# Editing a minibinder against a CHRD domain-containing protein

The target is a CHRD domain-containing protein from Terriglobia.

Target sequence: MNKTKWEMACLRFAAALMLGLGVGWFGLPSLAQGGDTYKTRLSALPADAKTRPDLAGTGTVTATLSGTKLTVNGTFEGLKTNAVSAKLQNGIVAGVRGPAFADLTITKAMSGTITGSADLNPQQLQNLKKGGIYVQIYTEKPTDGTLWGWLQH

Starting binder: SSRRIRKLKRMLRKMFRRYKREIRAGGDHLEVHKKFEKMAVRAYKKFEDDDDDDDDEEELEASRILLRFMELLQDVEDPEADRELEELLA

In silico complex, binder last:
């Protein structure tokens, strides 16, 4: 926290030096703030004795909201069987799974990428902002889902 | 933290202790987890209904607490996850 305050002060000094006695510099990247960016790690779904041997893998997902369009990019690795699909899903509340509402494109292997987009309706948009939207990867085993990640802002 | 957040944490702490009891008694992990998903939804709905004022920051805090709670609950037999849950719900 203290280091961040010090770095902000340094940026203001740099702008003043560029303009002589001028005004503090506003970083356009900071003003752009990357729009509405949501991120998550992919991890195993809740397990039981039957599914636990097949629940493996990790990943990361970044989603960018522009208007009502959510654009998703991610990677995954370490699956025990090939990925077969990936979906955006509308959680009942954060941490409790709900219905899928959009398909994503995924490398059909034990590692690869996830890409896609969806236009969100008003409820999905509000739920995304509350952290209630998640990405789920489905694999050959178990068939009900293997990795998930809840998009956080 | 606010009164509503403290009330939510109390509900989740009671659920956490019950979850541990059911797992130690030999309950099937997935079936116990599904039962507690339903209880978590009810707890969050009570949180939402306990407010006349729209406080987006408080709702975000509650959602993050709930998400972390549900994530850690599946690893409750791990001492690190147990410790994190105790800290989260303190």

All structures here are computed, and each edit's effect is inferred from those predictions rather than measured.

## The binding faces of helices 2 and 3

Q: Does R64L/L67R, in the binder's helix 3, compromise recognition of the target?

A: Yes, predicted recognition is severely compromised. Binder R64 hydrogen-bonds to the backbone of target H153, whereas L64 only grazes target Q152. Binder L67 rests against target A94, W150 and Q152. In a shifted pose, R67 lies against target A94, G95 and W150 and hydrogen-bonds to Q152. A charge probably suits this largely nonpolar patch poorly, though either edit could contribute.

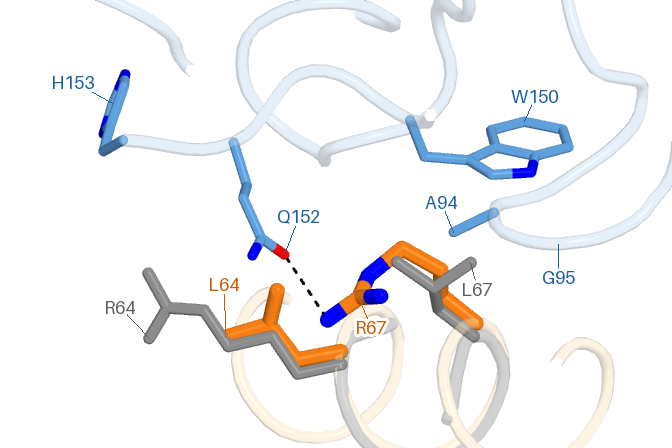
Binder edits R64L/L67R, with old side chains in gray, new ones in orange, and target A94, G95, W150, Q152 and H153 in blue. The close-ups each come from a single predicted structure, whose polar contacts are dashed; a bond that most other predictions lack is treated as absent in the text.

Q: Is the E59K/L67F variant a poorer binder than the running best?

A: Yes, it is predicted to be far poorer. No reliable pose emerges, so the new contacts are unknown. Lysine may be repelled where binder E59 forms a salt bridge with target K130, and phenylalanine may be too bulky for the leucine's place beside target W150.

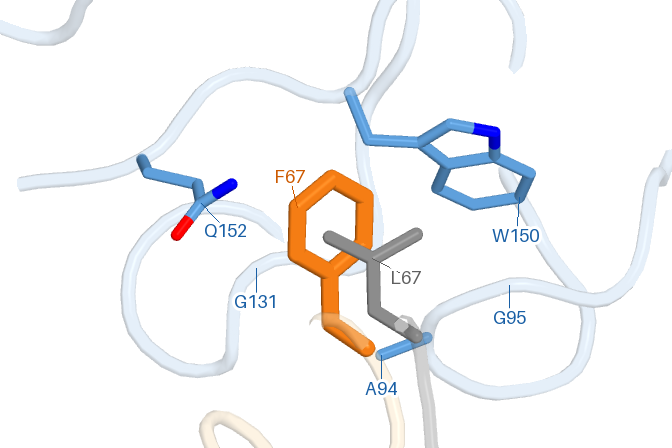
Binder edit L67F with target A94, G95, G131, W150 and Q152.

Q: How would binding shift if the binder took on L30Y/E37Y in helix 2?

A: It is expected to weaken greatly. In the running best, L30 sits against target P46 and D48, and binder E37 against target V96. Two large rings may crowd these loops, but the variant cannot be placed with confidence, so this remains a guess.

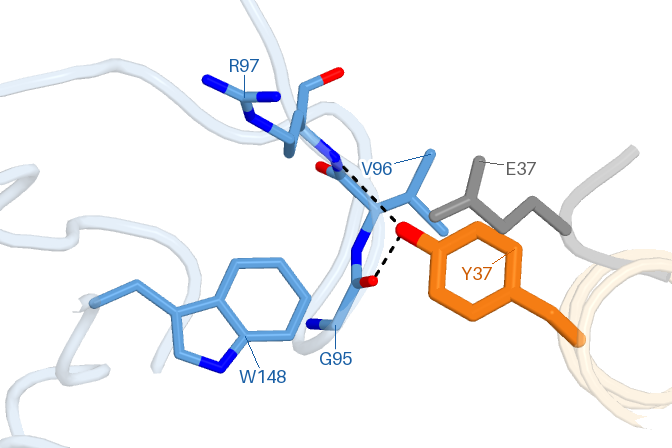
Binder edit E37Y with target G95, V96, R97 and W148.

Q: What is your verdict on E59M/S63A: a help, a hindrance, or neither?

A: A hindrance to predicted binding. Both helix 3 positions hold target K130, E59 by a salt bridge and S63 by a hydrogen bond to its backbone. Binder M59 finds no lasting partner, and A63 only brushes target A94 and K130. Binder L30 also leaves target P46, and binder R64 loses its bond to target H153. Removing both polar links to one lysine plausibly explains the decline.

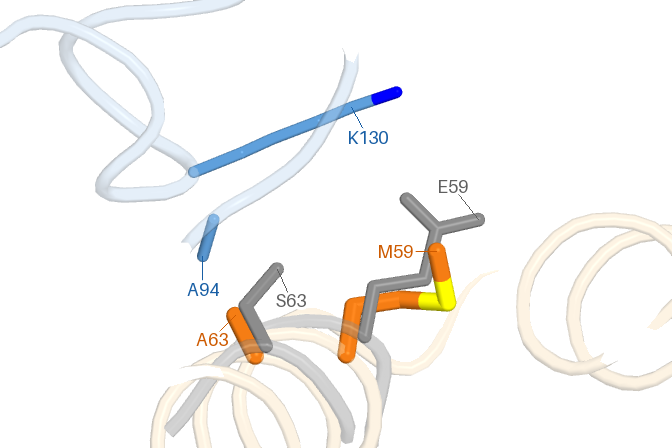
Binder edits E59M/S63A with target A94 and K130.

## The start of helix 2 and the target's P46–D48 loop

Q: May I ask whether L30A/D56E reduces how well the binder holds onto the target?

A: No, the modelled hold becomes firmer, and this variant is now the running best. Binder A30 keeps the leucine's contacts with target P46 and D48 and adds a backbone-to-backbone hydrogen bond with A47, suggesting that a smaller side chain lets helix 2 come closer. In helix 3, E56 just reaches target Q126, whereas D56 has no stable contact.

The pose also moves. Binder E37 gains a salt bridge to target R97, binder S63 settles against target K130, and binder E71 hydrogen-bonds to target Q152. The links from binder E48 to target K130 and from binder R64 to target H153 are lost. Neither edit can be credited alone.

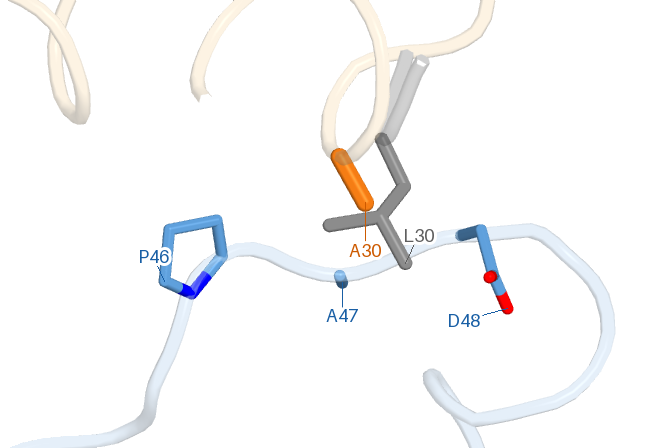
Binder edit L30A with target P46, A47 and D48.

Q: Does H29Q/E31K/K34R compromise recognition of the target?

A: No, predicted recognition improves, and these edits join the running best. Binder H29 only grazes target A47, while Q29 hydrogen-bonds to that residue's backbone and lies against target P46. Binder R34, unlike K34, rests on target R97; arginines can stack their flat ends despite sharing a charge. Binder position 31 has no lasting contact before or after. The new contacts probably supply the gain, in unknown shares.

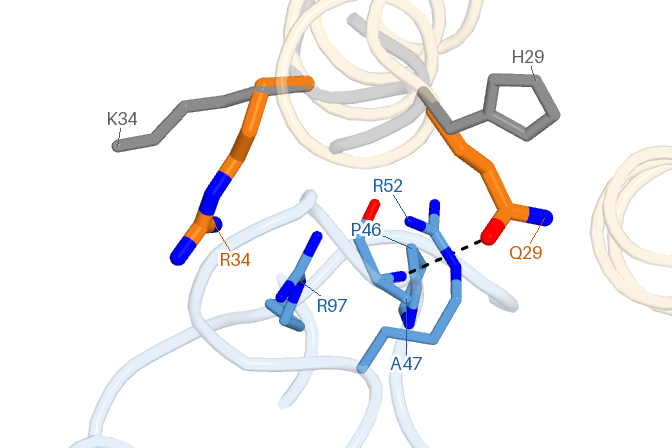
Binder edits H29Q/K34R with target P46, A47, R52 and R97.

## Around the target's I92–R97 loop and K130

Q: Is the E59D/L66K/L67I variant a poorer binder than the running best?

A: Yes, a much poorer one in the prediction. The shorter D59 loses the salt bridge to target K130. Binder L66 covers the hydrophobic target V93, whereas the charged K66 lies against target A94. Binder I67 keeps all the leucine's partners. The pose shifts, adding contacts with target V93 and H153 but pulling binder D28 and Q29 off target D48 and P46. The lost bridge and new charge are plausible causes, though isoleucine's branching may also matter.

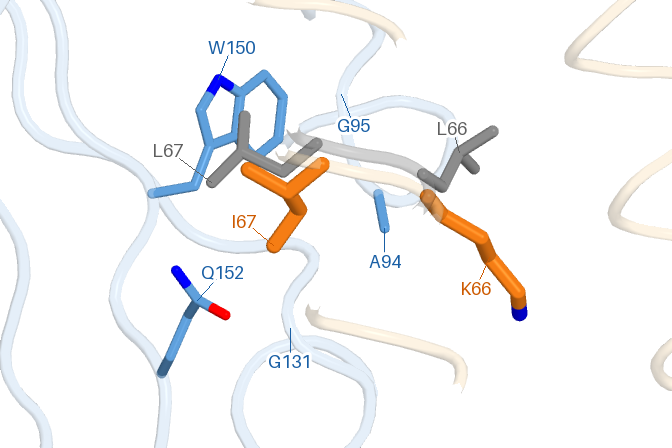
Binder edits L66K/L67I with target A94, G131, W150 and Q152, the old binder laid onto the new pose.

Q: How would binding shift with H33Q/E37N in helix 2?

A: It is predicted to weaken sharply. Binder H33 rests on target P46, a contact Q33 does not keep. Binder N37 still meets target V96 but, being neutral, cannot form the salt bridge to R97. In the altered pose, binder Q29 leaves target P46 and bonds to target R52, binder D28 leaves target D48, and binder E48 regains target K130. The histidine ring, the acid or both probably help seat this helix.

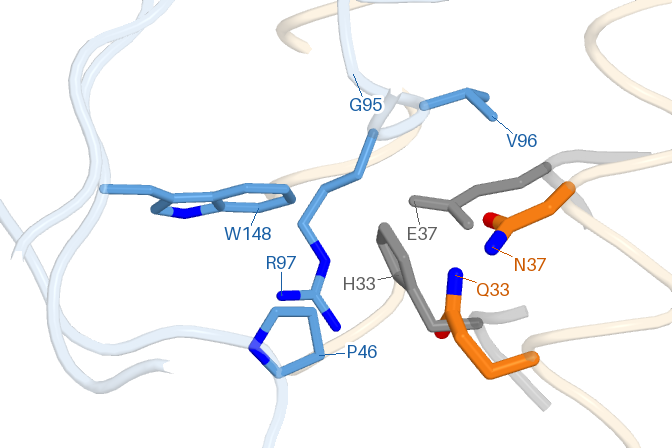
Binder edits H33Q/E37N with target P46, V96, R97 and W148.

Q: Is E48R/E84I a help, a hindrance, or neither?

A: Neither, really, as computed binding is about the same. Binder E48 only skims target K130, and R48 puts a like charge near it. Binder position 84, in helix 4, has no stable contact either way. The pose moves and binder S63 loses its hydrogen bond to target K130, which suggests that this bond is dispensable.

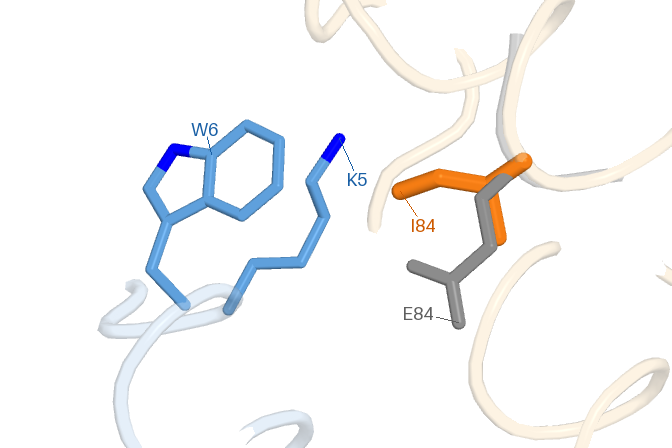
Binder edit E84I with target K5 and W6, the old binder laid onto the new pose.

Q: Does R64Y/L67P loosen the binder's hold on the target?

A: Yes, the predicted hold is greatly reduced. Binder R64 has no steady partner in the running best, and Y64 merely brushes target Q152. Binder P67 keeps target A94 and W150 but loses G131 and Q152. As the pose shifts, binder E48 and L66 gain contacts, while D28 and Q29 lose theirs with the target's P46–D48 loop. Proline disrupts helices, making it the likelier cause.

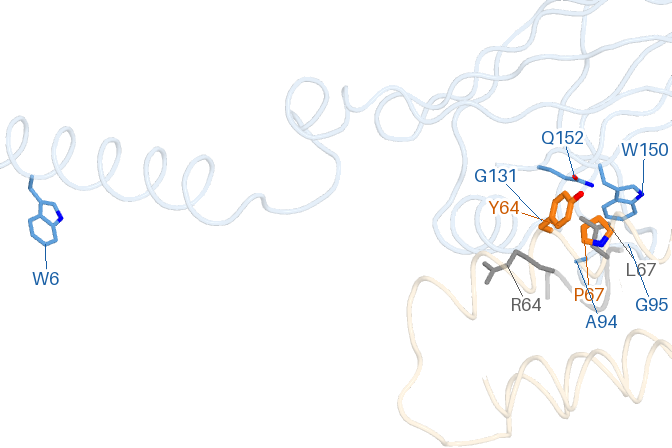
Binder edits R64Y/L67P with target A94, G131, W150 and Q152.

## Binder position 29 and target A47

Q: Does Q29S/R68H/E84P compromise recognition of the target?

A: Yes, predicted recognition is compromised. The short S29 only grazes target A47, giving up the glutamine's hydrogen bond there and its contact with target P46. Binder positions 68 and 84 have no lasting contacts in either form. Lost reach at 29 may be responsible, but proline could also disturb helix 4.

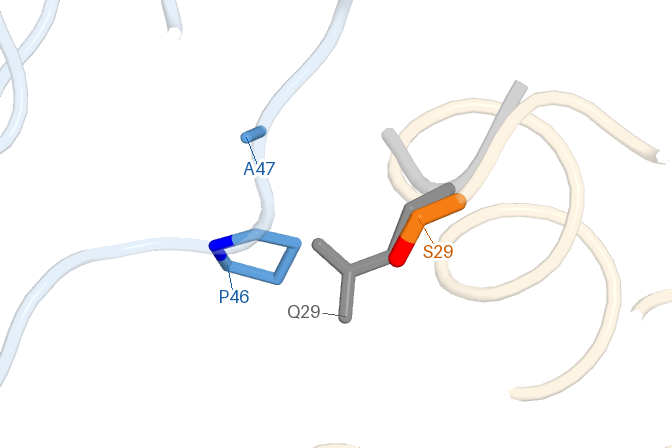
Binder edit Q29S with target P46 and A47.

Q: Is the Q29M/R64K/E84R variant a poorer binder than the running best?

A: No, it is predicted to be about equivalent, and the running best stays. Binder M29 lightly touches target P46 and A47 without the hydrogen bond, while positions 64 and 84 remain unengaged. That bond therefore seems inessential, and the previous decline may reflect serine's small size or its companion edits.

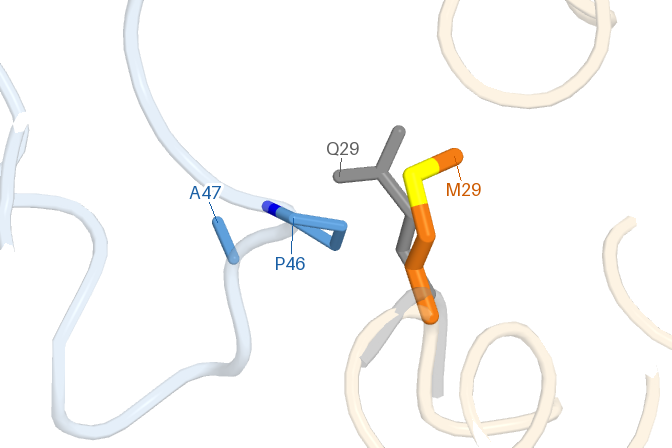
Binder edit Q29M with target P46 and A47.

Q: How would binding shift if the binder took on Q29H/A30L/R34K?

A: It is expected to weaken greatly. These edits restore three starting residues. Binder H29 and K34 lose steady contact, and L30 touches target D48 without the backbone bond to A47. The pose shifts, recovering the original links to target K130 and H153 but lifting binder H33 and D28 off target P46 and D48. This suggests that binder Q29, A30 and R34, as a group, underlie the earlier gains.

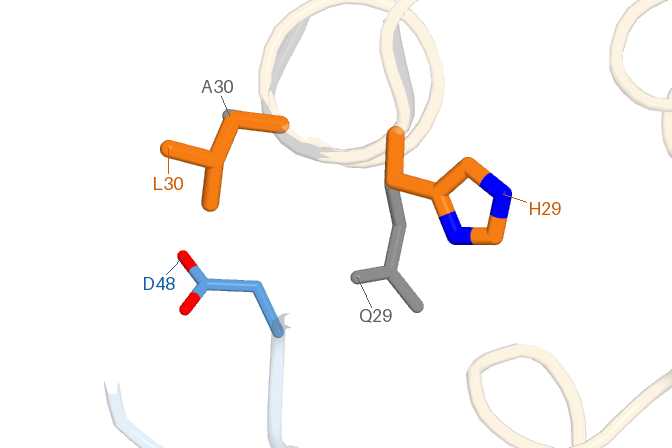
Binder edits Q29H/A30L with target D48, the old binder laid onto the new pose.

## The centre and rim of the interface

Q: Could you give me your verdict on V41L/E56N: a help, a hindrance, or neither?

A: Neither, by the prediction, so it is not carried forward. Binder V41 meets target I92 and V96, and L41 meets I92 and V93, a similarly hydrophobic pair. Binder N56 drops the salt bridge that E56 makes with target K129 in the running best. Binder S63 loses its hydrogen bond and L66 leaves target V93, but closer contact between binder E37 and target R97 may compensate.

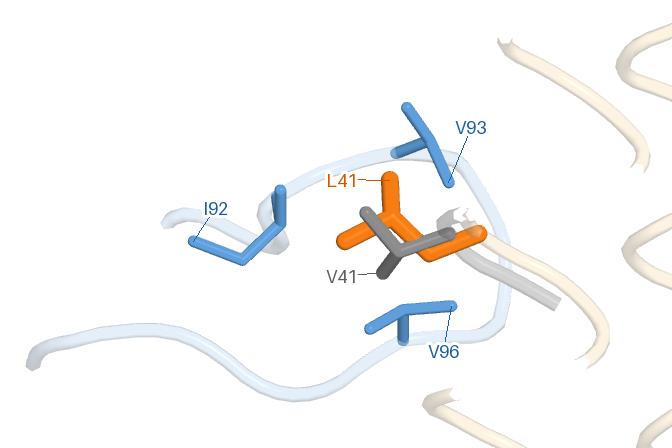
Binder edit V41L with target I92, V93 and V96.

Q: May I ask whether E56L/L67K/E84T reduces the binder's hold?

A: Yes, the modelled hold is much reduced. Binder K67 still lies against target A94, W150 and Q152 but loses G131. Binder L56 gives up the bridge to target K129, T84 stays unengaged, and hydrogen bonds from binder Q29, S63 and E71 disappear. Since positions 56 and 84 tolerate other edits, the charge at 67 is the likeliest cause.

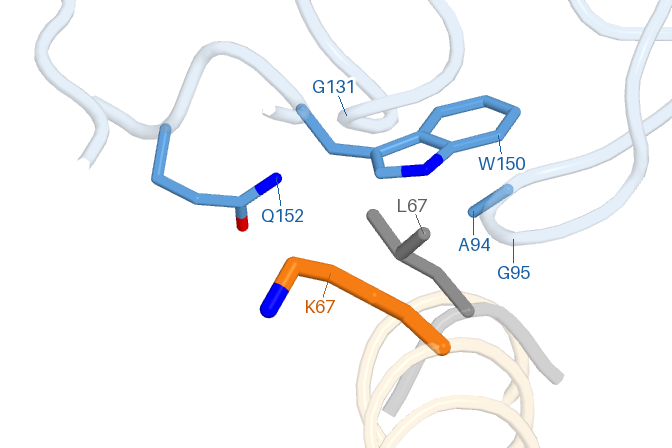
Binder edit L67K with target A94, G95, G131, W150 and Q152.

Q: Does D28E/E71D compromise recognition of the target?

A: No, predicted recognition is essentially unaffected, and the running best stands. Binder D28, in a loop, sits against the like-charged target D48. The longer E28 keeps that contact, hydrogen-bonds to the backbone of target A49 and forms a salt bridge with target R52. The shifted pose also brings binder A30 against target A47, but binder D71 loses the hydrogen bond to target Q152. Gains and losses may cancel, or both may matter little.

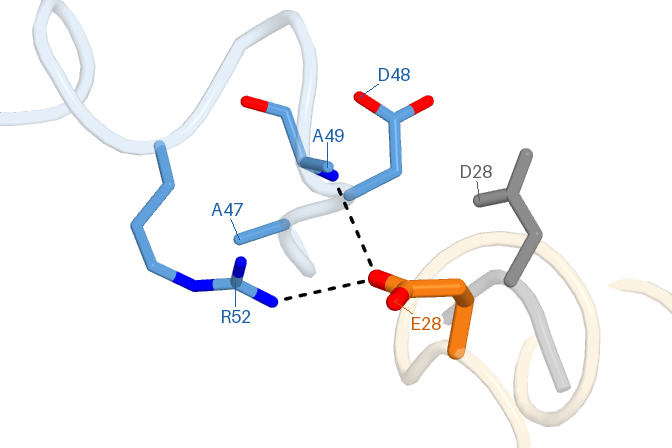
Binder edit D28E with target A47, D48, A49 and R52.

Q: Is the A30G/E37D/S63A variant a poorer binder than the running best?

A: Yes, it is predicted to be far poorer. Binder G30 loses the backbone bond to target A47, perhaps because glycine loosens the helix. Binder D37 keeps target V96 but seems too short to bridge to R97, and binder A63 only brushes target A94 and K130. In the shifted pose, binder E48 regains target K130 while binder Q29 leaves target P46 and A47. The three effects cannot be separated.

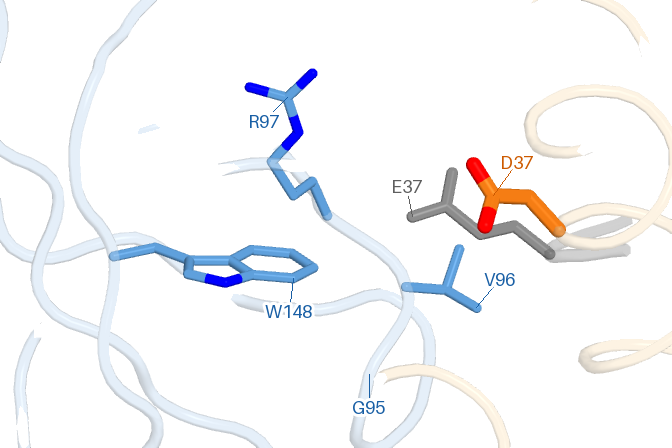
Binder edit E37D with target G95, V96, R97 and W148.

## The whole interface

The best design carries H29Q/L30A/E31K/K34R/D56E. Its interface is modelled with confidence, and it is predicted to bind far better than the start.

Final binder: SSRRIRKLKRMLRKMFRRYKREIRAGGDQAKVHRKFEKMAVRAYKKFEDDDDDDDEEEELEASRILLRFMELLQDVEDPEADRELEELLA

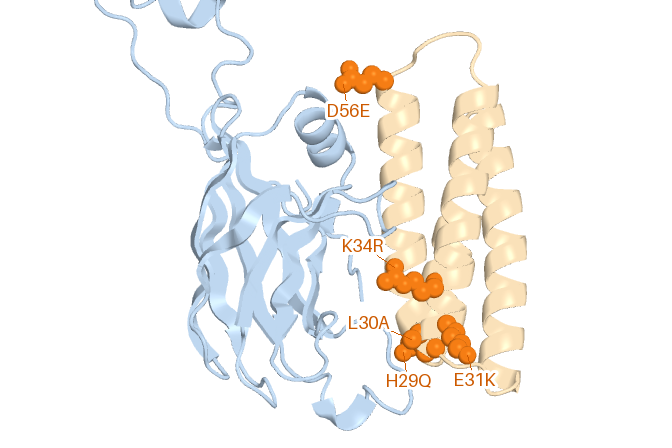
The final complex, with the target in pale blue, the binder in pale orange and side chains that differ from the start as orange spheres.

Because every variant combines edits, preferences at single positions are inferences. At the target's P46–D48 loop, the predictions favor a small, helix-forming alanine at binder position 30, a long glutamine or methionine at 29, and histidine kept at 33. At target V96 and R97, they favor binder E37, for its reach and charge, alongside R34. Variants with leucine, tyrosine or glycine at 30, or tyrosine, asparagine or aspartate at 37, fare worse.

For the hydrophobic centre, the predictions favor keeping binder L67 against target A94 and W150. Every variant that replaces it, whether with a charged residue, phenylalanine, isoleucine or proline, fares far worse. They also favor nonpolar cover for target I92 and V93, supplied by valine or leucine at binder position 41, L66 and the untested Y44.

At target K130, the predictions favor keeping binder E59 and S63, although the serine's hydrogen bond appears dispensable. Binder positions 28, 48, 56, 64, 71 and 84 each accept some change with little effect on predicted binding, while proline in the helices is best avoided.